Fitting an antibody to a helical face of a DUF1572 protein

A helical surface that mixes small hydrophobic side chains with charged ones poses a double problem. A binder must cover the alanines and leucines while accommodating the aspartate, glutamates and arginines beside them, which are costly to strip of water. Here that surface belongs to a bacterial DUF1572 domain-containing protein, and the binder is an antibody Fv.

Target sequence: MGEAQELGKVMLEESIQAFRSMKALGDRTLAQLEDVPFGEALDPESNSMEVLIRHMHGNMVSRWTDFLTTDGEKPDRDRDGEFEGAGAGREELLALWEAGWAVVFGTLESLQPADLLRTVTIRGEAHTVVKAIQRQVSHYGYHVGQMVFLGKHLRSESWQTLSIARGQSRAFRPGT

Starting antibody: VH: QVQLQESGPGLVKPSETLSLTCTVSGFKIRIFLWHWVRQAPGKGLEWLGVILPDIGTNYNTPFTSRLTISVDTSKNQFSLKLSSVTAADTAVYYCARLNFLSTDHWGQGTLVTVSS VL: EIVLTQSPDFQSVTPKEKVTITCRASQSVLFEIHWYQQKPDQSPKLLIKHGTFRASGIPSRFSGSGSGTDFTLTINSLEAEDAATYYCQQFNSSPLTFGQGTKLEIK

Backbone model:
Amino acid sequence: MGEAQELGKVMLEESIQAFRSMKALGDRTLAQLEDVPFGEALDPESNSMEVLIRHMHGNMVSRWTDFLTTDGEKPDRDRDGEFEGAGAGREELLALWEAGWAVVFGTLESLQPADLLRTVTIRGEAHTVVKAIQRQVSHYGYHVGQMVFLGKHLRSESWQTLSIARGQSRAFRPGT
Amino acid sequence: QVQLQESGPGLVKPSETLSLTCTVSGFKIRIFLWHWVRQAPGKGLEWLGVILPDIGTNYNTPFTSRLTISVDTSKNQFSLKLSSVTAADTAVYYCARLNFLSTDHWGQGTLVTVSS
Amino acid sequence: EIVLTQSPDFQSVTPKEKVTITCRASQSVLFEIHWYQQKPDQSPKLLIKHGTFRASGIPSRFSGSGSGTDFTLTINSLEAEDAATYYCQQFNSSPLTFGQGTKLEIK
């Protein structure tokens, strides 16, 4: 296996692990919100948990379905509706979360190192597969960060029983 | 409440196709991940695959050439077809809705025996 | 594929005892382990989700711990109804895999 092929293999594996770590952070956040409404936002300009889940799901299905052969912005995507919040129940939103990630991992795990330099498009703009992957690492990391921040806010009373006291971070290693 | 029920023939001849249907009630099938899991007599659980309706499927590696999972949203059903069966495919087959952040829903299981 | 190895395969136990079942993954699964209970002729029942969270309706005598590659299911005061086979299952990566199972019987 040549050096270029081995680098491609490592890059793909590390990208998949980054997405798995992001999902794990979101999972642990959502698991702590069983009795909290997902429609609550910090303010009118901030995303609620429902909006974050809907947006990520819509993005995931659009970017990763038929990834190598179709544009990353599917014509049937309702991007504006992703931000409007429909008042969906917890079970539906968790289903969207799991379904979105299933599309992401199903696609990434089907890729070969040789696919990384192929060209795909997003809204007609050319991307290498590497660039398309890195774009989504940044995008999902951003929104998972919002989910974690909002989740801590919504559970602030219980935070004192479940988290490390400030100043003791050396004894704690978060999952990413 | 969500209920899942497997149905189909309990006996299948070697080299033929095993075919099962899972009927879902209490929930619309279109928006979830739907799984098939089997358990050979006296053995452990084996994941076969999953379908996300209108999007795609993902199958366990040994079954990729023989397994088809499909959905009929108008009947609120999803189905399993496993071709070229042998005695090794004798098992209890479960359909399931697995939501790893919430409650699982499993069918009761149906035994399928592969025998002449 | 991620292999899950449970220990022990079988254990005969006395009511009121503490029982510990382990599950080791061949590579890190972070916290993405479920524990299931299965009684004869029944479908699996979810006990512990994400390594540590008790599923709804599960008695407090059941608990889970661990992360990464090493996970533990604990039954703090065994009851007769806990005689069953227990499975760990990972959902970190496809294919989904189960441990080989741990059968508990009452003495």

All structures and binding outcomes here are computed predictions, not measurements. Heavy and light chain residues carry the prefixes H: and L:, target residues carry none, and numbering is sequential along each chain.

At the start, the heavy chain lies along the helix running through Glu91 and Ala102, with a salt bridge from H:Arg97 to Glu91. The light chain covers the stretch from Arg20 to Glu34. Each design is made from, and compared with, the current lead, initially this starting antibody.

The first design puts lysine in place of H:Leu101, which rests against Asp27, Leu30 and Leu94 from the third heavy loop. Predicted affinity is lower, and no reliable bound structure emerges. Lysine could in principle pair with Asp27, but bringing a charge between two leucines probably costs more than that would return.

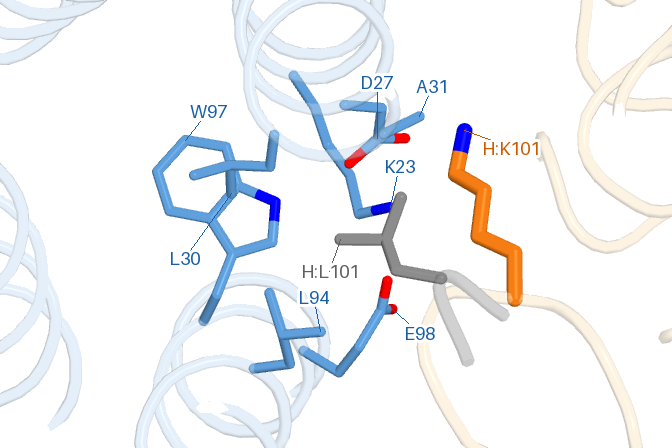
Lysine in place of H:Leu101, overlaid on the earlier pose near Asp27, Leu30 and Leu94, with the old side chain gray, the new one orange and target residues blue. Each close-up shows one of several predicted models, with close polar atoms joined by dashes; only those that persist from model to model count as bonds in the text.

The same lysine swap next comes with asparagine in place of H:Leu52, which touches Ala99, and tryptophan in place of L:Ser93, which grazes Arg20. Again predicted affinity falls. The antibody's position is uncertain, though the removal of two hydrophobic contacts is a plausible cause.

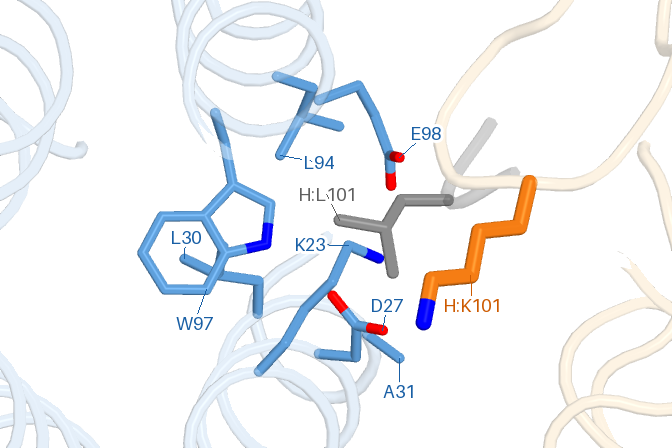
Lysine in place of H:Leu101, laid onto the earlier pose among Asp27, Leu30, Leu94 and Trp97.

Another design has tyrosine in place of H:Thr103, tryptophan in place of L:Asn92 and leucine in place of L:Ser93. The threonine brushes Glu91, the asparagine makes a backbone hydrogen bond with Arg20, and the serine lies just within reach of that arginine. The result is lower predicted affinity. No dependable pose shows why, but all three side chains grow and may crowd these polar spots.

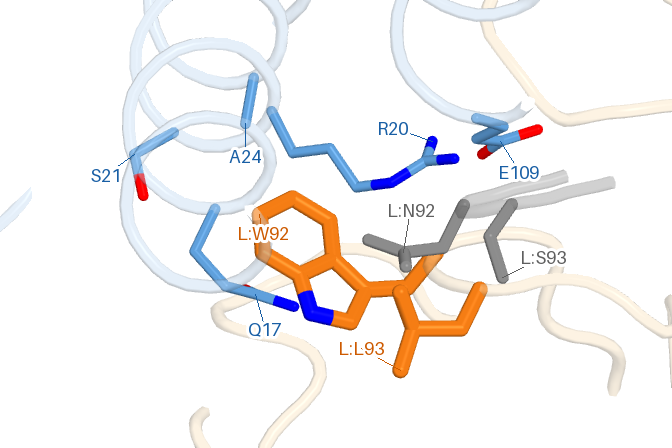
Tryptophan in place of L:Asn92 and leucine in place of L:Ser93, near Arg20 and Glu109.

Next come phenylalanine in place of H:Asn99, asparagine in place of H:Thr103 and leucine in place of L:Glu32. H:Asn99 lightly touches Glu91, Leu94, Ala95 and Glu98, H:Thr103 skims Glu91, and L:Glu32 holds its negative charge close to that of Asp27. Predicted affinity is lower. The complex cannot be modelled with confidence, and any relief from removing the charge is perhaps outweighed by a poor fit of the new side chains.

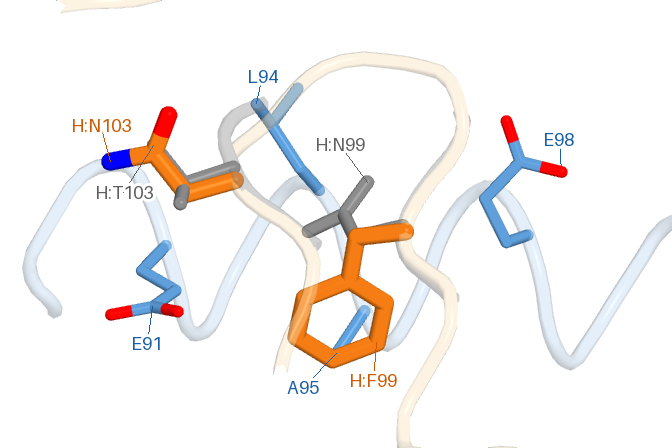
Phenylalanine in place of H:Asn99 and asparagine in place of H:Thr103, beside Glu91, Leu94 and Glu98.

A single swap in the first light loop puts glutamine in place of L:Glu32, the acid facing Asp27. Predicted affinity is far higher, and this design becomes the current lead. L:Gln32 hydrogen bonds to Asp27 and settles against Ala24. Glutamine keeps the reach of glutamate but is neutral and can donate a hydrogen bond, so it likely turns a repulsion into an attraction.

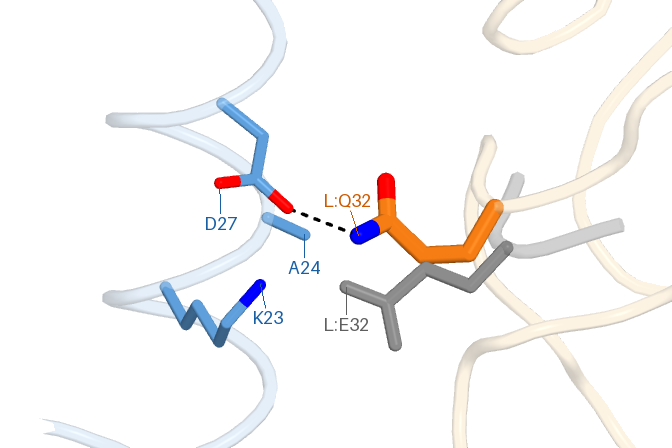
Glutamine in place of L:Glu32, with Lys23, Ala24 and Asp27.

Onto this lead go tyrosine in place of H:Gly56, threonine in place of H:Ser102 and asparagine in place of L:Leu30. The glycine has no lasting target contact, the serine hydrogen bonds to Glu91, and the leucine lies against Ala24. Predicted affinity rises, and all three swaps are carried forward. H:Tyr56 covers Ala102 and Gly106, H:Thr102 trades the hydrogen bond for contact with Leu94, and L:Asn30 stays on Ala24. H:Asn99 also gains a hydrogen bond to the Leu94 backbone. Alanine and glycine leave a flat patch of helix that should suit a ring, although the tyrosine's share of the gain is unknown.

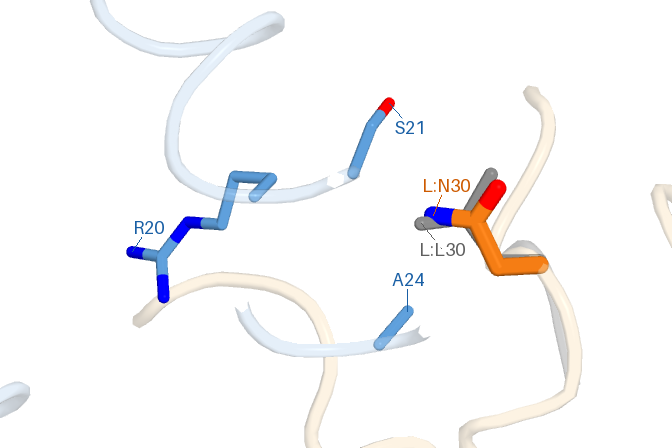
Asparagine in place of L:Leu30, near Arg20, Ser21 and Ala24.

In the second light loop, glutamate goes in place of L:Gly51, which makes no consistent contact with the target. This gives much lower predicted affinity. The glutamate finds no partner either, yet the antibody shifts: H:Phe100 moves onto Asp27, Leu30 and Ala31, while H:Ile31 loses Ala95 and H:Leu33 loses Glu98 and Ala102. The effect seems indirect, perhaps because the loop needs glycine's small size or flexibility.

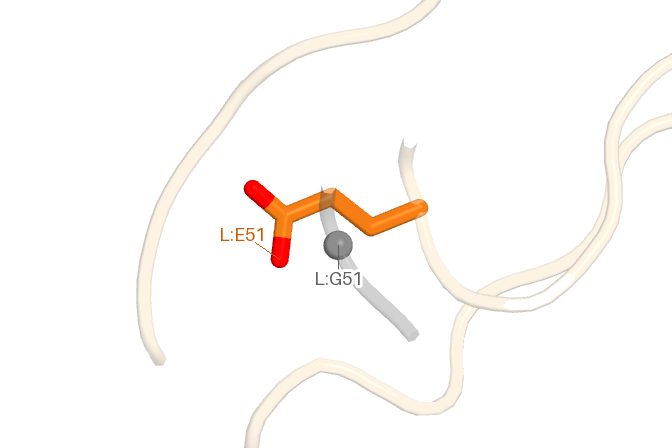
Glutamate in place of L:Gly51, with no target residue near enough to draw.

The following design combines proline in place of H:Leu33, tryptophan in place of H:Asn99 and lysine in place of L:His50. The leucine touches Glu98 and Ala102, the asparagine bonds to the Leu94 backbone, and the histidine meets Asp27 and Ala31 while making a backbone hydrogen bond with Arg28. Predicted affinity drops sharply. No trustworthy pose is found, and with three contact residues changed together, none can be singled out.

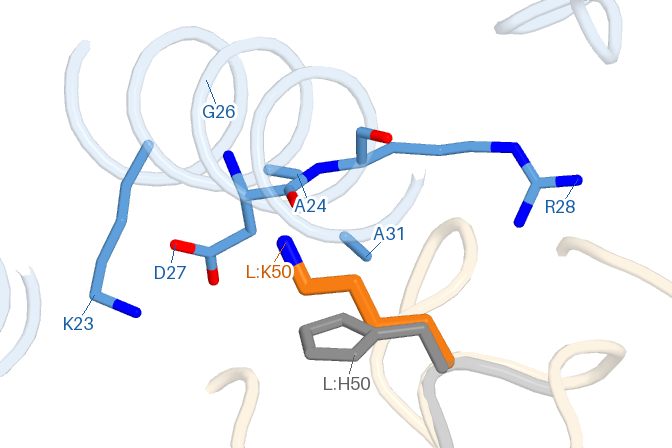
Lysine in place of L:His50, overlaid on the earlier pose beside Asp27, Arg28 and Ala31.

Lysine in place of H:Arg30 is then joined by phenylalanine in place of H:Ile31 and serine in place of L:Thr52. The arginine has no regular target partner, the isoleucine sits on Glu92 and Ala95, and the threonine hydrogen bonds to Arg28. The design has lower predicted affinity. H:Phe31 only grazes Ala95, Leu96 and Ala99, L:Ser52 scarcely reaches Arg28, and L:His50 loses its backbone bond with that arginine. Swaps within a chemical family can apparently still loosen a fit that depends on shape.

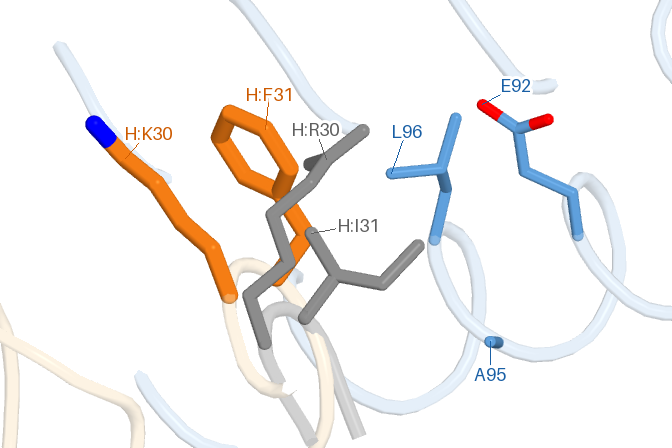
Phenylalanine in place of H:Ile31 and lysine in place of H:Arg30, with Glu92, Ala95 and Leu96.

In the third light loop, asparagine goes in place of L:Ser94, which brushes Arg20 and Glu109. Predicted affinity is essentially unchanged, so the current lead stays. The asparagine keeps only a faint contact with Arg20, suggesting that neither small polar residue contributes much in this setting.

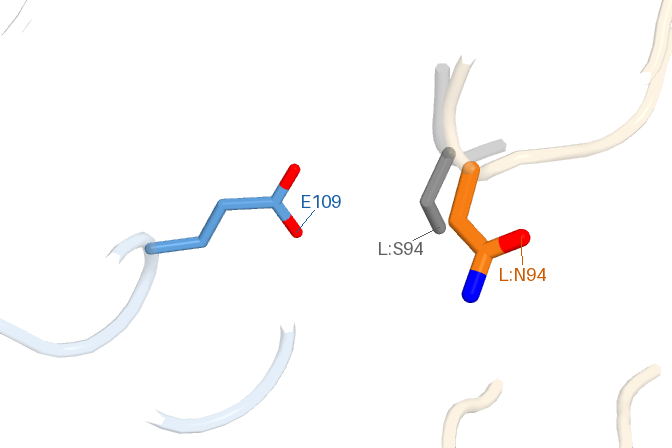
Asparagine in place of L:Ser94, near Glu109.

Another combination puts phenylalanine in place of H:Asn99, leucine in place of H:Phe100 and tyrosine in place of L:Asn92. The old residues supply, respectively, the bond to the Leu94 backbone, contact with Glu98 and the backbone bond with Arg20. Predicted affinity is far lower. The model yields no convincing complex, but a ring at H:99 cannot make asparagine's side-chain hydrogen bonds, which may be part of the cost.

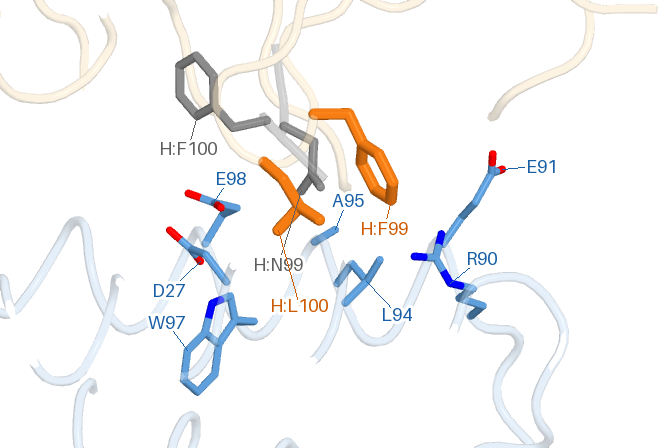
Phenylalanine in place of H:Asn99 and leucine in place of H:Phe100, near Leu94, Trp97 and Glu98.

The light chain then receives isoleucine in place of L:Phe53, aspartate in place of L:Ser93 and proline in place of L:Ser94. The phenylalanine spreads over Arg28, Ala31, Gln32 and Gln160; both serines skim Arg20, and L:Ser94 also skims Glu109. Predicted affinity declines. L:Asp93 forms a salt bridge with Arg20, but L:Ile53 retains only Ala31 and Gln32, and heavy chain contacts with Leu94, Glu98 and Ala102 are lost. One new charge pair seemingly cannot repay these scattered losses.

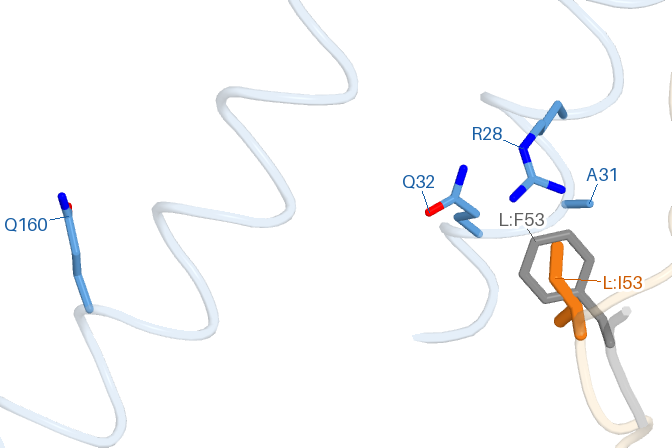
Isoleucine in place of L:Phe53, with Arg28, Ala31, Gln32 and Gln160.

A different trio is tyrosine in place of L:Phe31, serine in place of L:Asn92 and arginine in place of L:Pro95. The phenylalanine lies against Arg28, the asparagine has its backbone bond with Arg20, and the proline makes no stable target contact. Predicted affinity is higher, making this the current lead. L:Tyr31 and L:Ser92 preserve the old contacts, and L:Arg95 just reaches Glu109, to which L:Ser93 and L:Ser94 now hydrogen bond. Farther away, H:Ile31 gains Leu96, H:Leu33 gains Ala99 and H:Ile55 gains Val61. The benefit may come from closer seating overall, and no one swap can claim it.

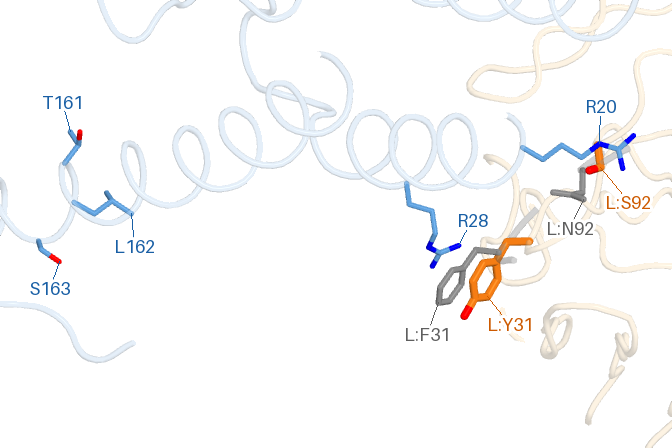
Tyrosine in place of L:Phe31 and serine in place of L:Asn92, with Arg20, Arg28 and Leu162.

From this lead comes a design with isoleucine in place of H:Asn99, histidine in place of H:Leu101 and tyrosine in place of L:Ser93. The asparagine bonds to the Leu94 backbone, the leucine nestles among Asp27, Leu30, Ala31 and Leu94, and the serine bonds to Glu109. A large fall in predicted affinity follows. In a shifted pose, H:Ile99 meets Glu91, L:Tyr93 meets Arg20, and H:His101 merely brushes Lys23, Asp27 and Glu98. H:Phe100 takes over much of the leucine's patch, while H:Ile31 and H:Leu33 lose contacts. That takeover suggests the patch prefers a hydrophobic occupant.

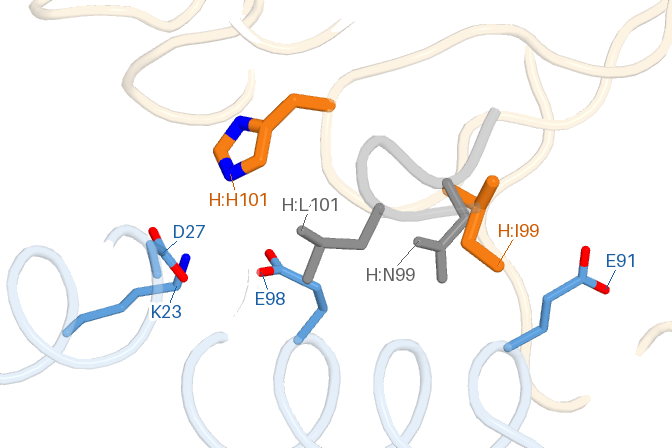
Histidine in place of H:Leu101 and isoleucine in place of H:Asn99, with the old binder laid onto the new pose near Lys23, Asp27, Glu91 and Glu98.

Tryptophan is tried in place of L:Tyr31, whose ring leans on Arg28. Predicted affinity holds about level, and the tyrosine is kept. The larger ring also lies on Arg28, while H:Leu33 loses Ala99. Phenylalanine, tyrosine and tryptophan all make this contact, so an aromatic face probably matters more than its size.

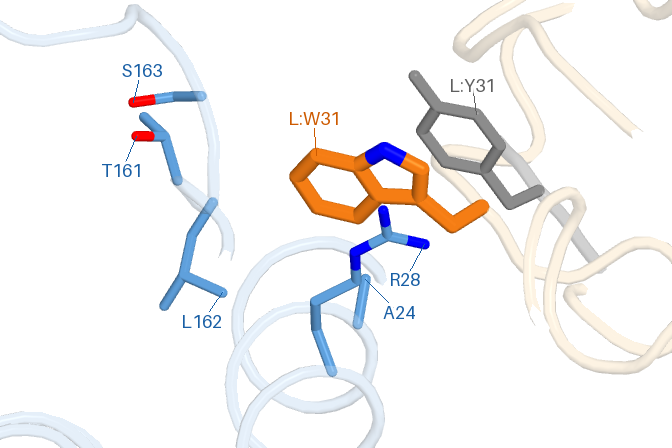
Tryptophan in place of L:Tyr31, near Ala24, Arg28 and Leu162.

A further design has asparagine in place of H:Leu52, aspartate in place of L:Asn30 and glutamate in place of L:Gly51. H:Leu52 touches Ala99, L:Asn30 touches Ala24, and the glycine has no steady partner. Predicted affinity is much lower, with no reliable pose to inspect. The glutamate did similar harm alone and may be sufficient explanation, leaving the other two swaps unresolved.

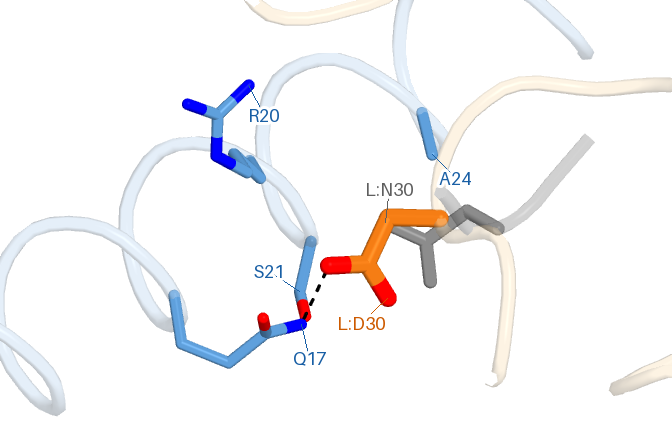
Aspartate in place of L:Asn30, near Gln17, Arg20, Ser21 and Ala24.

The best design overall carries H:Tyr56, H:Thr102, L:Asn30, L:Tyr31, L:Gln32, L:Ser92 and L:Arg95. Its predicted affinity is far higher than that of the starting antibody, and its interface is modelled with confidence.

Final antibody: VH: QVQLQESGPGLVKPSETLSLTCTVSGFKIRIFLWHWVRQAPGKGLEWLGVILPDIYTNYNTPFTSRLTISVDTSKNQFSLKLSSVTAADTAVYYCARLNFLTTDHWGQGTLVTVSS VL: EIVLTQSPDFQSVTPKEKVTITCRASQSVNYQIHWYQQKPDQSPKLLIKHGTFRASGIPSRFSGSGSGTDFTLTINSLEAEDAATYYCQQFSSSRLTFGQGTKLEIK

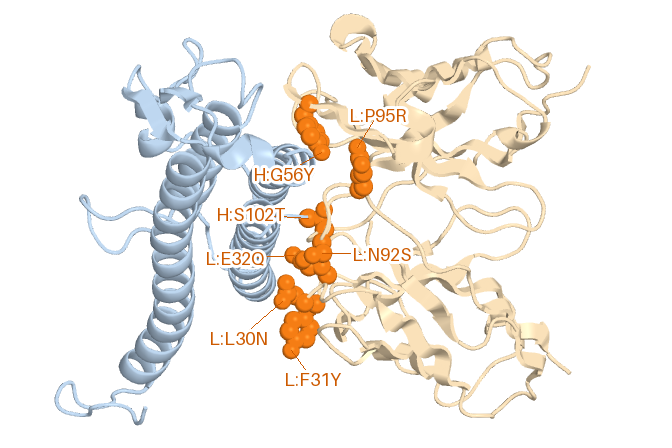
The whole final complex, with the target pale blue, the antibody pale orange and side chains that differ from the start as orange spheres.

The predictions most clearly favor a neutral hydrogen bond donor opposite Asp27, as glutamine provides at L:32. They also favor hydrophobic cover for the helices: H:Leu101 against Leu30 and Leu94, H:Thr102 beside it, H:Ile31, H:Phe32, H:Leu33 and H:Leu52 along the alanine-rich stretch, H:Phe100 on Glu98, and H:Tyr56 over Ala102 and Gly106. Aromatic rings at L:31 and L:53 suit Arg28. Polar contacts complete the interface, with H:Arg97 paired to Glu91, H:Asn99 bonded to the Leu94 backbone, and serines at L:92 through L:94 engaging Arg20 and Glu109.

The predictions disfavor glutamate at L:32 or L:51 and lysine at H:101. Less certainly, because those swaps come in groups, they also disfavor bulky or hydrophobic replacements at H:99, L:92 and L:93, where compact polar side chains appear to fit best.